User: A methionine on a target helix sits at the centre of this site, with contacts from several parts of a nanobody gathered around it. I'd like to learn what makes a binder better here. The target is an acetyltransferase from Nonlabens, possibly one domain of it.

Target sequence: MKRKDLEQQYKELGNQLPMQYPDLNFKNHCYWRIALDQAVGDQWNRHISSPAYKNLSDQQLEDVVSHLKSYQQDEKLLDQHNRDSLKWRGKL

Starting nanobody: EVQLQASGGGLVQAGGSLRLSCAASRSDISGDYFGWYRQAPGKQRELVASITSGGFTFYPDSVKGRFAISRDNAENTVYLQMNSLKPEDTAVYYCNTLTEDQRHFWGQGTQVTVSS

A model of the two together, with the target as the first chain:
Amino acid sequence: MKRKDLEQQYKELGNQLPMQYPDLNFKNHCYWRIALDQAVGDQWNRHISSPAYKNLSDQQLEDVVSHLKSYQQDEKLLDQHNRDSLKWRGKL
Amino acid sequence: EVQLQASGGGLVQAGGSLRLSCAASRSDISGDYFGWYRQAPGKQRELVASITSGGFTFYPDSVKGRFAISRDNAENTVYLQMNSLKPEDTAVYYCNTLTEDQRHFWGQGTQVTVSS
């Protein structure tokens, strides 16, 4: 899959996910944070320059898109990855 | 603050079609995202279609290919075209908007009943 197509999916998925779980009150950037942190195994900002979608490796971007797709159908996974993200950021 | 009014529900035979409308009180909805949700008695509310301000649509597998969401920003209205209706589509349908400041607002529902 071309890099440009993955970047488009990244944007579209992050923007759709707030509609998937309206009661969570997560914004689009919350879903991007959760997926990015999971892909790097830490607070992503420590490893990747902003904006993330331009500076991830192709494999990292594939992993992020895969996580975002999984969240559309698996709220338990989303919750687990959010807890991981908060833990790495010292908020748990 | 946005007030939403869903309409267009009714009784239809299986295989039939209905078009739902969601009218918004605000004069400019171009920056908002919209979703249609349904809830049958005793079941959890579920998303059946969403559309972003840029026009990106999403449908769960249960309705993909049968339902189509669209928006008319000039008329401050969002639509759900429902085709090939099945009895399991029977539910109260609600629209929801997500505003640019990331707040959700719900409309009152409209009943859709699909008879076998």

What should I know before we change anything?

Advisor: That methionine is Met19 of the target, and residues are numbered sequentially along each chain. In the nanobody, Tyr33 (CDR1), Tyr37 (framework), Ser50 (CDR2) and Leu98 (CDR3) all pack on it. Around them, Phe56 and Phe58 of CDR2 reach target Glu12, Gln16 and Gln72, CDR3's Gln102 and His104 meet target Lys27 and Pro22, and framework Arg45 forms a salt bridge with target Asp23. All of this is computed, not measured: each effect I report rests on how a structure prediction model scores the interface. The start is our first incumbent, and a mutant replaces it only by coming out ahead.

User: Then take Y33G/F56I/F58L, which trims one aromatic in CDR1 and two in CDR2. What happens?

Advisor: Predicted binding is essentially unchanged with Y33G/F56I/F58L, so the incumbent stays. Tyr33 packed on target Asn15 and Met19, while Gly33 only grazes Met19. Ile56 keeps Glu12 but loses Gln16; Leu58 keeps Gln16 but loses Gln72. Elsewhere, Gln102 gains packing on target Asn28. That gain may offset some of the loss, though the contacts don't settle it.

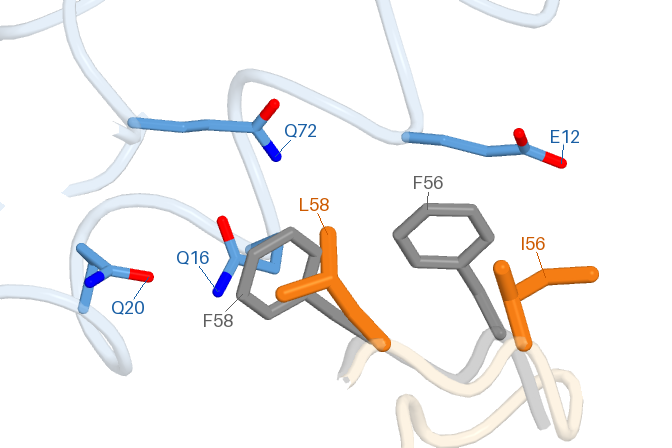
Close-up of F58L and F56I near target Glu12, Gln16, Gln20 and Gln72, with the old side chains gray, the new ones orange and the target's residues blue. In every panel, a dashed line is a polar contact in that particular model; a bond that most other predictions lack is treated as absent in the text.

User: What about S50I/L98V, a larger greasy residue in CDR2 and a slightly shorter one in CDR3?

Advisor: S50I/L98V comes out plainly behind in the prediction. Ile50 extends Ser50's packing on Met19 to target Gln16 and Gln20, but Val98 keeps only Met19 where Leu98 also touched Pro18. Tyr33 gains a hydrogen bond to Glu12, while Phe58 lets go of Gln16. Several contacts are gained, then, and the list alone doesn't explain the drop. One possibility is that a hydrophobic residue at 50 suits the polar glutamines poorly.

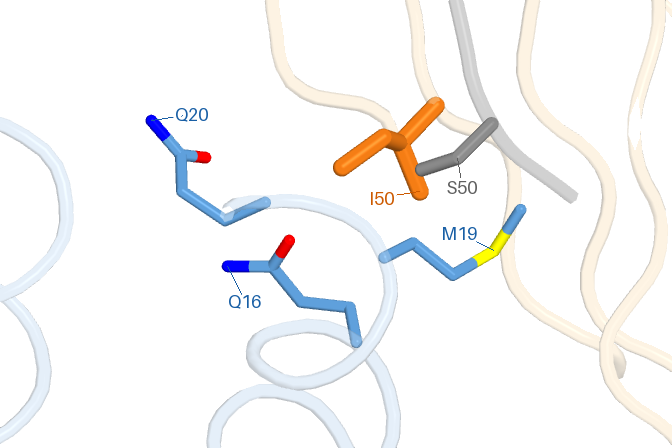
Close-up of S50I with target Gln16, Met19 and Gln20.

User: And T52P/N96D? Neither residue has much to lose: Thr52 in CDR2 has no steady target contact, and Asn96 in CDR3 only brushes Met19.

Advisor: Even so, T52P/N96D is predicted to weaken binding greatly. The model no longer places the nanobody with confidence, so there are no new contacts to compare. Proline restricts the backbone and aspartate adds a negative charge; either might be the trouble, and the pair can't be separated.

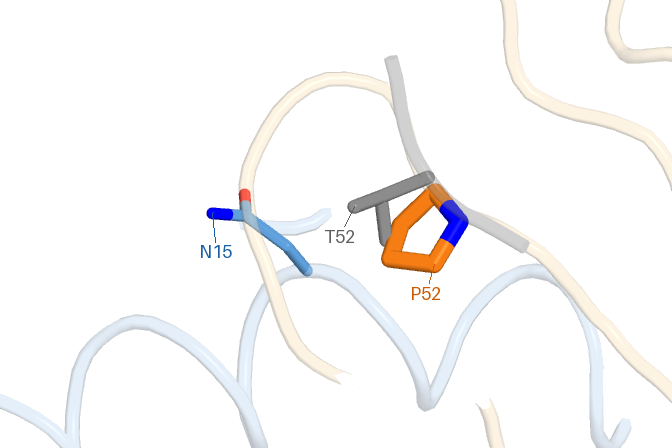
Close-up of T52P, the mutant laid onto the earlier design's pose, with target Asn15.

User: Next, G35L/F56L. Gly35 is in CDR1, close to Met19, and Phe56 is the CDR2 aromatic on Glu12 and Gln16. How does that pair do?

Advisor: Predicted affinity falls sharply for G35L/F56L, and again no reliable pose comes back. Leucine at 35 puts a bulky side chain where glycine has none, which may crowd the surface near Met19. Leu56 also gives up an aromatic ring, so the blame can't be assigned.

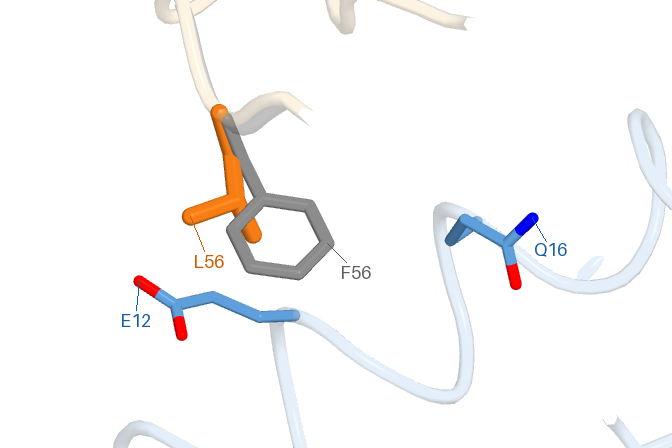
Close-up of F56L, the mutant laid onto the earlier design's pose, with target Glu12 and Gln16.

User: Suppose all three substitutions fall around the methionine: Y33I/S50D/L98V?

Advisor: Y33I/S50D/L98V is predicted to destabilize the complex severely. All three original residues pack on Met19, and the model finds no dependable arrangement for their replacements. A likely contributor is Asp50, since a negative charge is a poor match for a hydrophobic methionine, but the three changes came together.

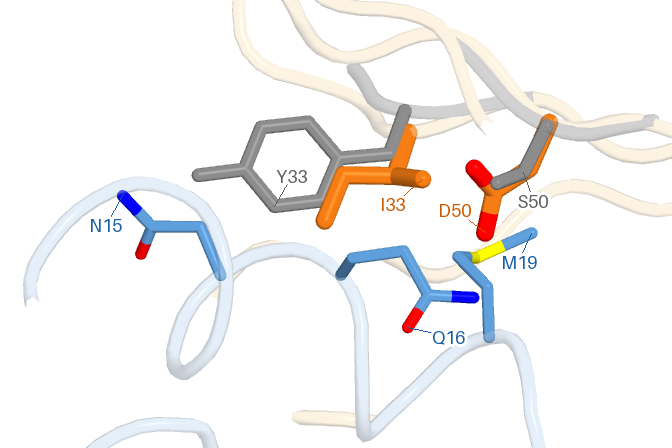
Close-up of Y33I and S50D, the mutant laid onto the earlier design's pose, with target Asn15, Gln16 and Met19.

User: G35S/N96T looks gentler, with small residues for small ones. Does it help?

Advisor: No, G35S/N96T falls plainly behind the incumbent in the prediction. Ser35 still only grazes Met19, as Gly35 did, and Thr96 loses Asn96's light touch on it. Meanwhile Ser50 gains a hydrogen bond to Gln16, and Thr52 gains one to Glu12 along with packing there. On contacts alone this should look better, so they don't account for the result.

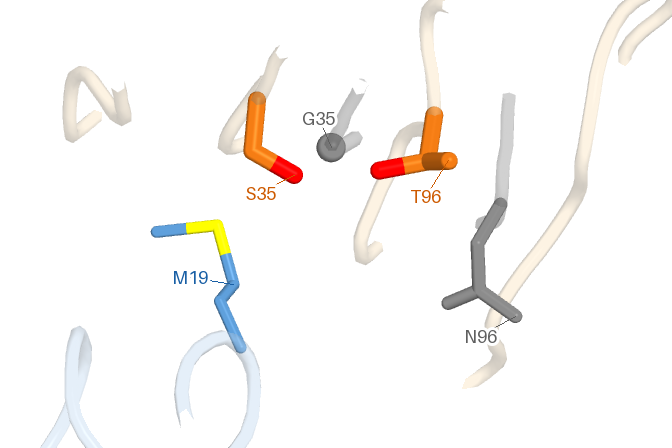
Close-up of G35S and N96T beside target Met19.

User: What if CDR1 carries a positive charge and CDR2 a negative one, as in Y33R/S50D/T52V?

Advisor: Predicted binding is greatly reduced by Y33R/S50D/T52V, and the pose can't be trusted. Tyr33 and Ser50 had both packed on Met19; their replacements are charged, which probably suits that hydrophobic side chain badly. Val52 also removes a hydroxyl, and nothing here isolates its share.

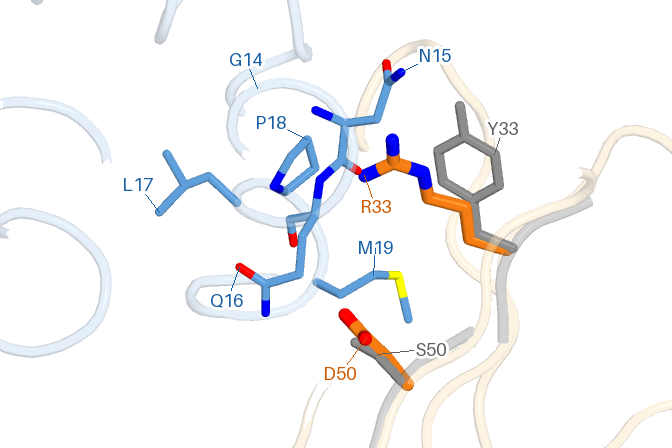
Close-up of Y33R and S50D, the mutant laid onto the earlier design's pose, with target residues Gly14 to Met19.

User: Now Y33A/E100K: a much smaller residue in CDR1, and a reversed charge in CDR3 at a position without a steady target contact.

Advisor: Y33A/E100K comes out far ahead in the prediction and becomes the incumbent, so Ala33 and Lys100 carry forward. Ala33 still packs on Met19 but gives up Tyr33's contact with Asn15, and Lys100, like Glu100, has no steady partner. Direct contacts therefore don't explain so large a gain, and neither substitution can claim it alone.

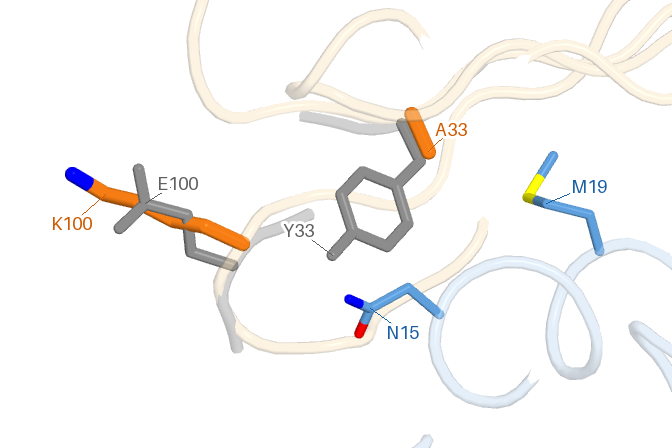
Close-up of Y33A and E100K with target Asn15 and Met19.

User: From that incumbent, try G35F/H104Y, with an aromatic in CDR1 and another in CDR3. His104 now hydrogen-bonds to the backbone of Pro18 as well as packing on Pro22.

Advisor: G35F/H104Y is predicted to weaken binding plainly, and the nanobody settles in a different pose. Phe35 packs on target Gln72, while Tyr104 packs on Lys69 and hydrogen-bonds to Gln72, so His104's contacts with Pro18 and Pro22 are gone. The bulk of Phe35 may have helped push the nanobody off its original site, though Tyr104 changed with it.

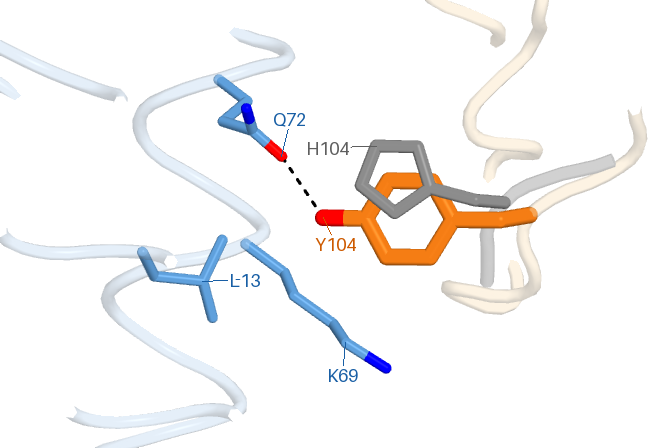
Close-up of H104Y, the old binder laid onto the new pose, with target Leu13, Lys69 and Gln72.

User: How about T52V/L98D? In the incumbent, Thr52 packs on Asn15 and Gln16, and Leu98 on Pro18 and Met19.

Advisor: T52V/L98D lands plainly behind the incumbent in the prediction. Val52 keeps both of Thr52's contacts, but Asp98 merely skims Pro18 and Met19, and Gln102 loses its hydrogen bond to the backbone of Asn28. The likely problem is a charged side chain facing a hydrophobic pair, although Val52 came along too.

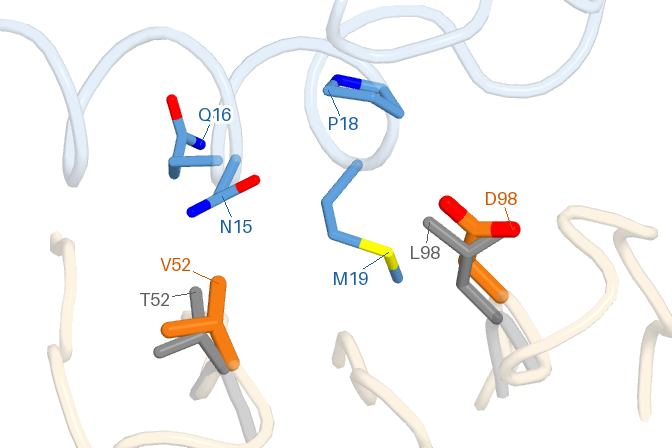
Close-up of T52V and L98D with target Asn15, Gln16, Pro18 and Met19.

User: And G35F/F58T/Q102L, which adds an aromatic in CDR1, removes one in CDR2 and makes CDR3 greasier?

Advisor: Predicted affinity drops a long way with G35F/F58T/Q102L, and the pose changes. Phe35 packs on Gln72. Thr58 moves to Gln20 and Tyr21, with a hydrogen bond to the backbone of Gln20, and Leu102 packs on Ser66 and Lys69 instead of Lys27 and Asn28. Leucine cannot replace the side-chain hydrogen bond Gln102 made to the backbone of Asn28, which may be part of the cost.

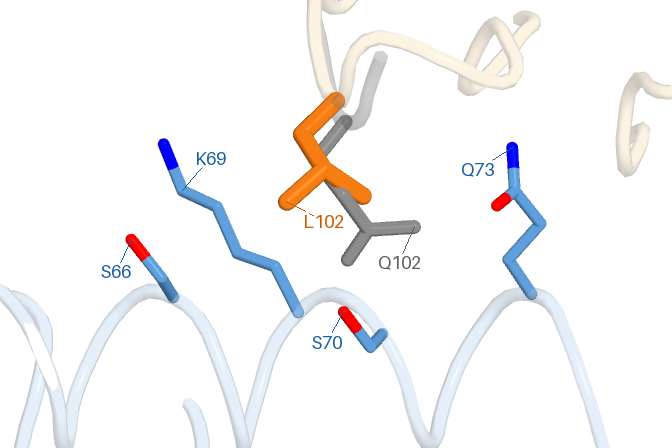
Close-up of Q102L, the old binder laid onto the new pose, with target Ser66, Lys69, Ser70 and Gln73.

User: Does F58S/H104L, one substitution in CDR2 and one in CDR3, keep the nanobody in place?

Advisor: Not fully: F58S/H104L is predicted to destabilize the complex strongly, and the pose shifts. Ser58 holds Gln16 but loses Gln72, and Leu104 holds Pro22 but loses the hydrogen bond to the backbone of Pro18. Serine's small size probably leaves Phe58's surface poorly covered, but the two losses can't be weighed separately.

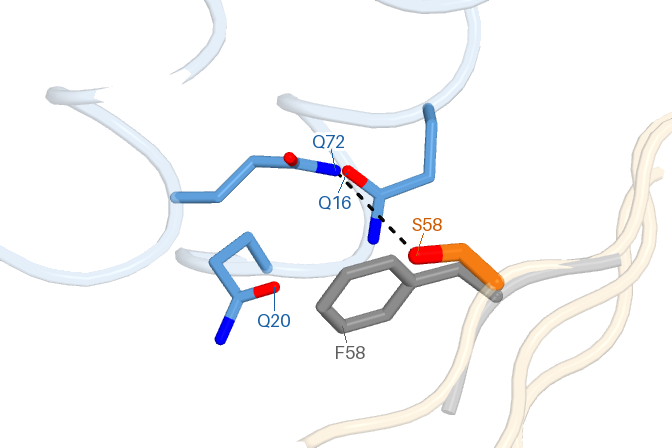
Close-up of F58S with target Gln16, Gln20 and Gln72.

User: L98D again, this time with a second CDR3 change: L98D/Q102V?

Advisor: L98D/Q102V trails the incumbent by a wide margin in the prediction. Asp98 still packs on Met19 but no longer on Pro18, while Val102 loses everything Gln102 had: packing on Lys27 and the hydrogen bond to the backbone of Asn28. Valine is shorter and nonpolar, so it plausibly cannot do glutamine's job here. Asp98 may add to the damage.

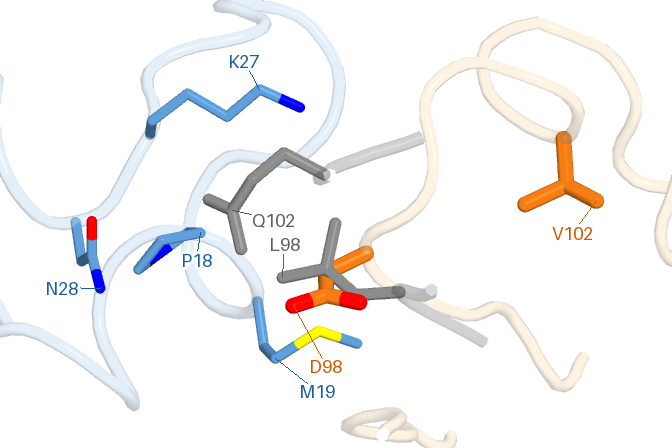
Close-up of L98D and Q102V with target Pro18, Met19, Lys27 and Asn28.

User: What does F34G/N96H/L98F do, losing an aromatic in CDR1 and gaining two rings in CDR3?

Advisor: For F34G/N96H/L98F, predicted binding is about the same, so the incumbent holds. Gly34 grazes Met19 just as Phe34 did, His96 now packs on Met19 and Pro22, and Phe98 keeps Leu98's contacts with Pro18 and Met19. New hydrogen bonds join Tyr37 to the backbone of Gln20 and Thr52 to Glu12, and Phe56 adds Leu13. Phe98 probably fits because it is still hydrophobic; why the extra contacts bring no gain is unclear.

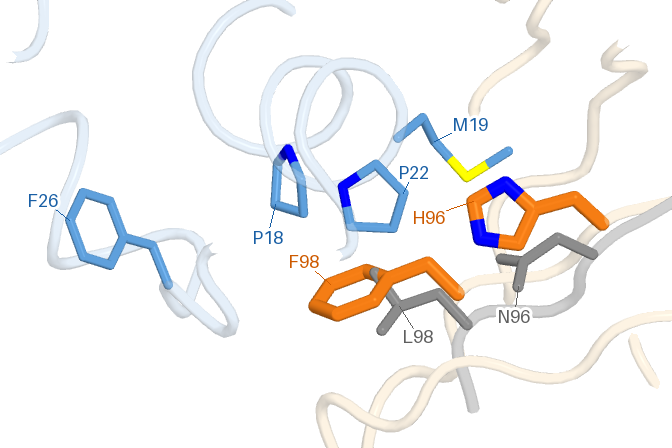
Close-up of L98F and N96H with target Pro18, Met19, Pro22 and Phe26.

User: Keep Phe98 but change its company: G35R/F56S/L98F?

Advisor: G35R/F56S/L98F is predicted to weaken binding severely, with no dependable pose. Since Phe98 also appeared in the mutant that held level, suspicion falls more on the other two. Arg35 brings bulk and charge close to Met19, and Ser56 drops the aromatic ring over Glu12 and Gln16.

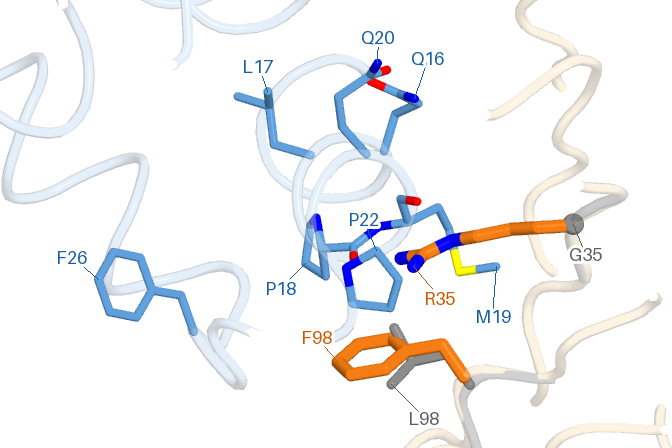
Close-up of G35R and L98F, the mutant laid onto the earlier design's pose, with target Gln16 to Gln20, Pro22 and Phe26.

User: And a CDR2 overhaul, S50K/F56W/F58T?

Advisor: Predicted binding is reduced drastically by S50K/F56W/F58T, and the model cannot settle on a pose. Lys50 puts a long, charged side chain where small Ser50 packed on Met19, a probable source of trouble. Trp56 stays aromatic but is larger, and Thr58 gives up a ring, so the fault may be shared.

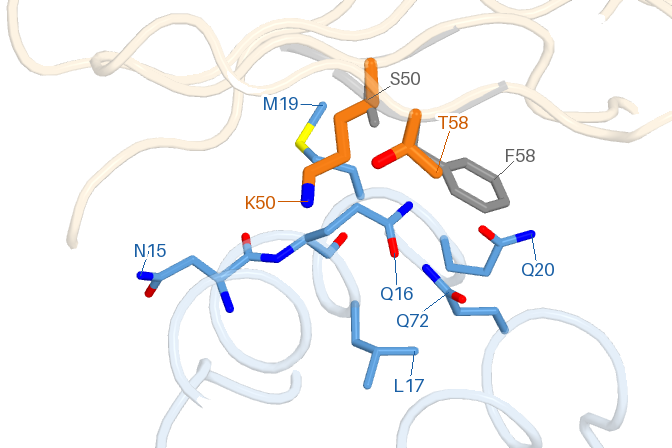
Close-up of S50K and F58T, the mutant laid onto the earlier design's pose, with target Asn15, Gln16, Leu17, Met19, Gln20 and Gln72.

User: Next, A33V/G54S/G55R: a little more bulk in CDR1, and side chains for two CDR2 glycines that have no steady contact.

Advisor: A33V/G54S/G55R comes out plainly ahead in the prediction and becomes the incumbent. Val33 still packs on Met19, Ser54 gains a hydrogen bond to Glu12, and Arg55 finds no steady partner. Thr52 also hydrogen-bonds to Glu12, Leu47 reaches Met19 and Phe58 reaches Gln20, while Thr52 loses Asn15 and Phe56 loses Gln16. Polar side chains near charged Glu12 may well help, but the three substitutions aren't separated.

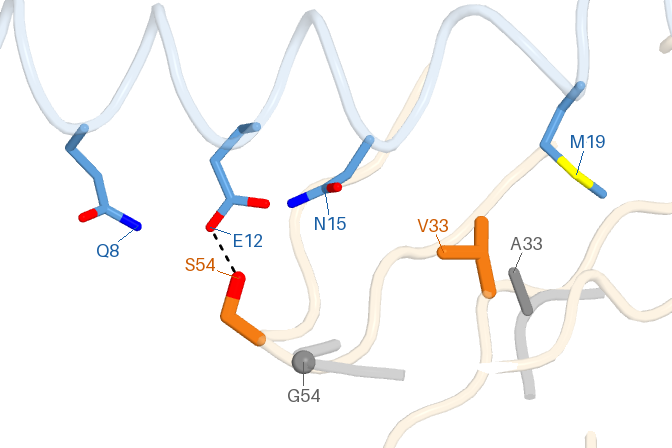
Close-up of A33V and G54S with target Gln8, Glu12, Asn15 and Met19.

User: Where does that leave the design overall?

Advisor: This last incumbent is the best of all, carrying Y33V/G54S/G55R/E100K relative to the start. It is predicted to bind far more strongly than the starting nanobody, with a confidently modelled interface. Whether it binds in reality is unknown.

Final nanobody: EVQLQASGGGLVQAGGSLRLSCAASRSDISGDVFGWYRQAPGKQRELVASITSSRFTFYPDSVKGRFAISRDNAENTVYLQMNSLKPEDTAVYYCNTLTKDQRHFWGQGTQVTVSS

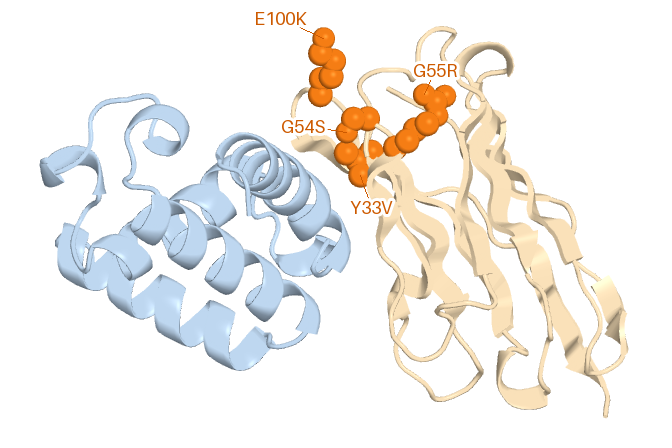
The whole final complex, target pale blue and nanobody pale orange, with the side chains that differ from the start as orange spheres.

User: So what does this target want from a binder?

Advisor: The predictions favor a hydrophobic centre on Met19 with polar contacts around it. At 33, a small aliphatic residue features in both gains, as alanine and then valine, though always with other changes. Leu98 covers Pro18 and Met19: phenylalanine can hold level there, whereas both mutants with aspartate fell. Ser50 is best left small and uncharged, since isoleucine, aspartate and lysine all appeared only in losing mutants.

Gly35 is best left alone: every mutant that changed it lost ground, whether the newcomer was small, bulky or charged. In CDR2, Thr52 and Ser54 offer hydroxyls to Glu12. Phe56 and Phe58 favor staying large and hydrophobic; isoleucine and leucine together held level, but serine or threonine came only with heavy losses. In CDR3, Gln102 suits Lys27 and the backbone of Asn28, and His104 suits Pro22; replacements at either came out behind.

Tyr37, Arg45, Leu47 and Trp106 were never varied, so their contacts, including the salt bridge to Asp23, are a reason to keep them but not a test. Avoid charge against Met19, bulk at 35 and proline at 52, remembering that nearly every lesson comes from substitutions made together.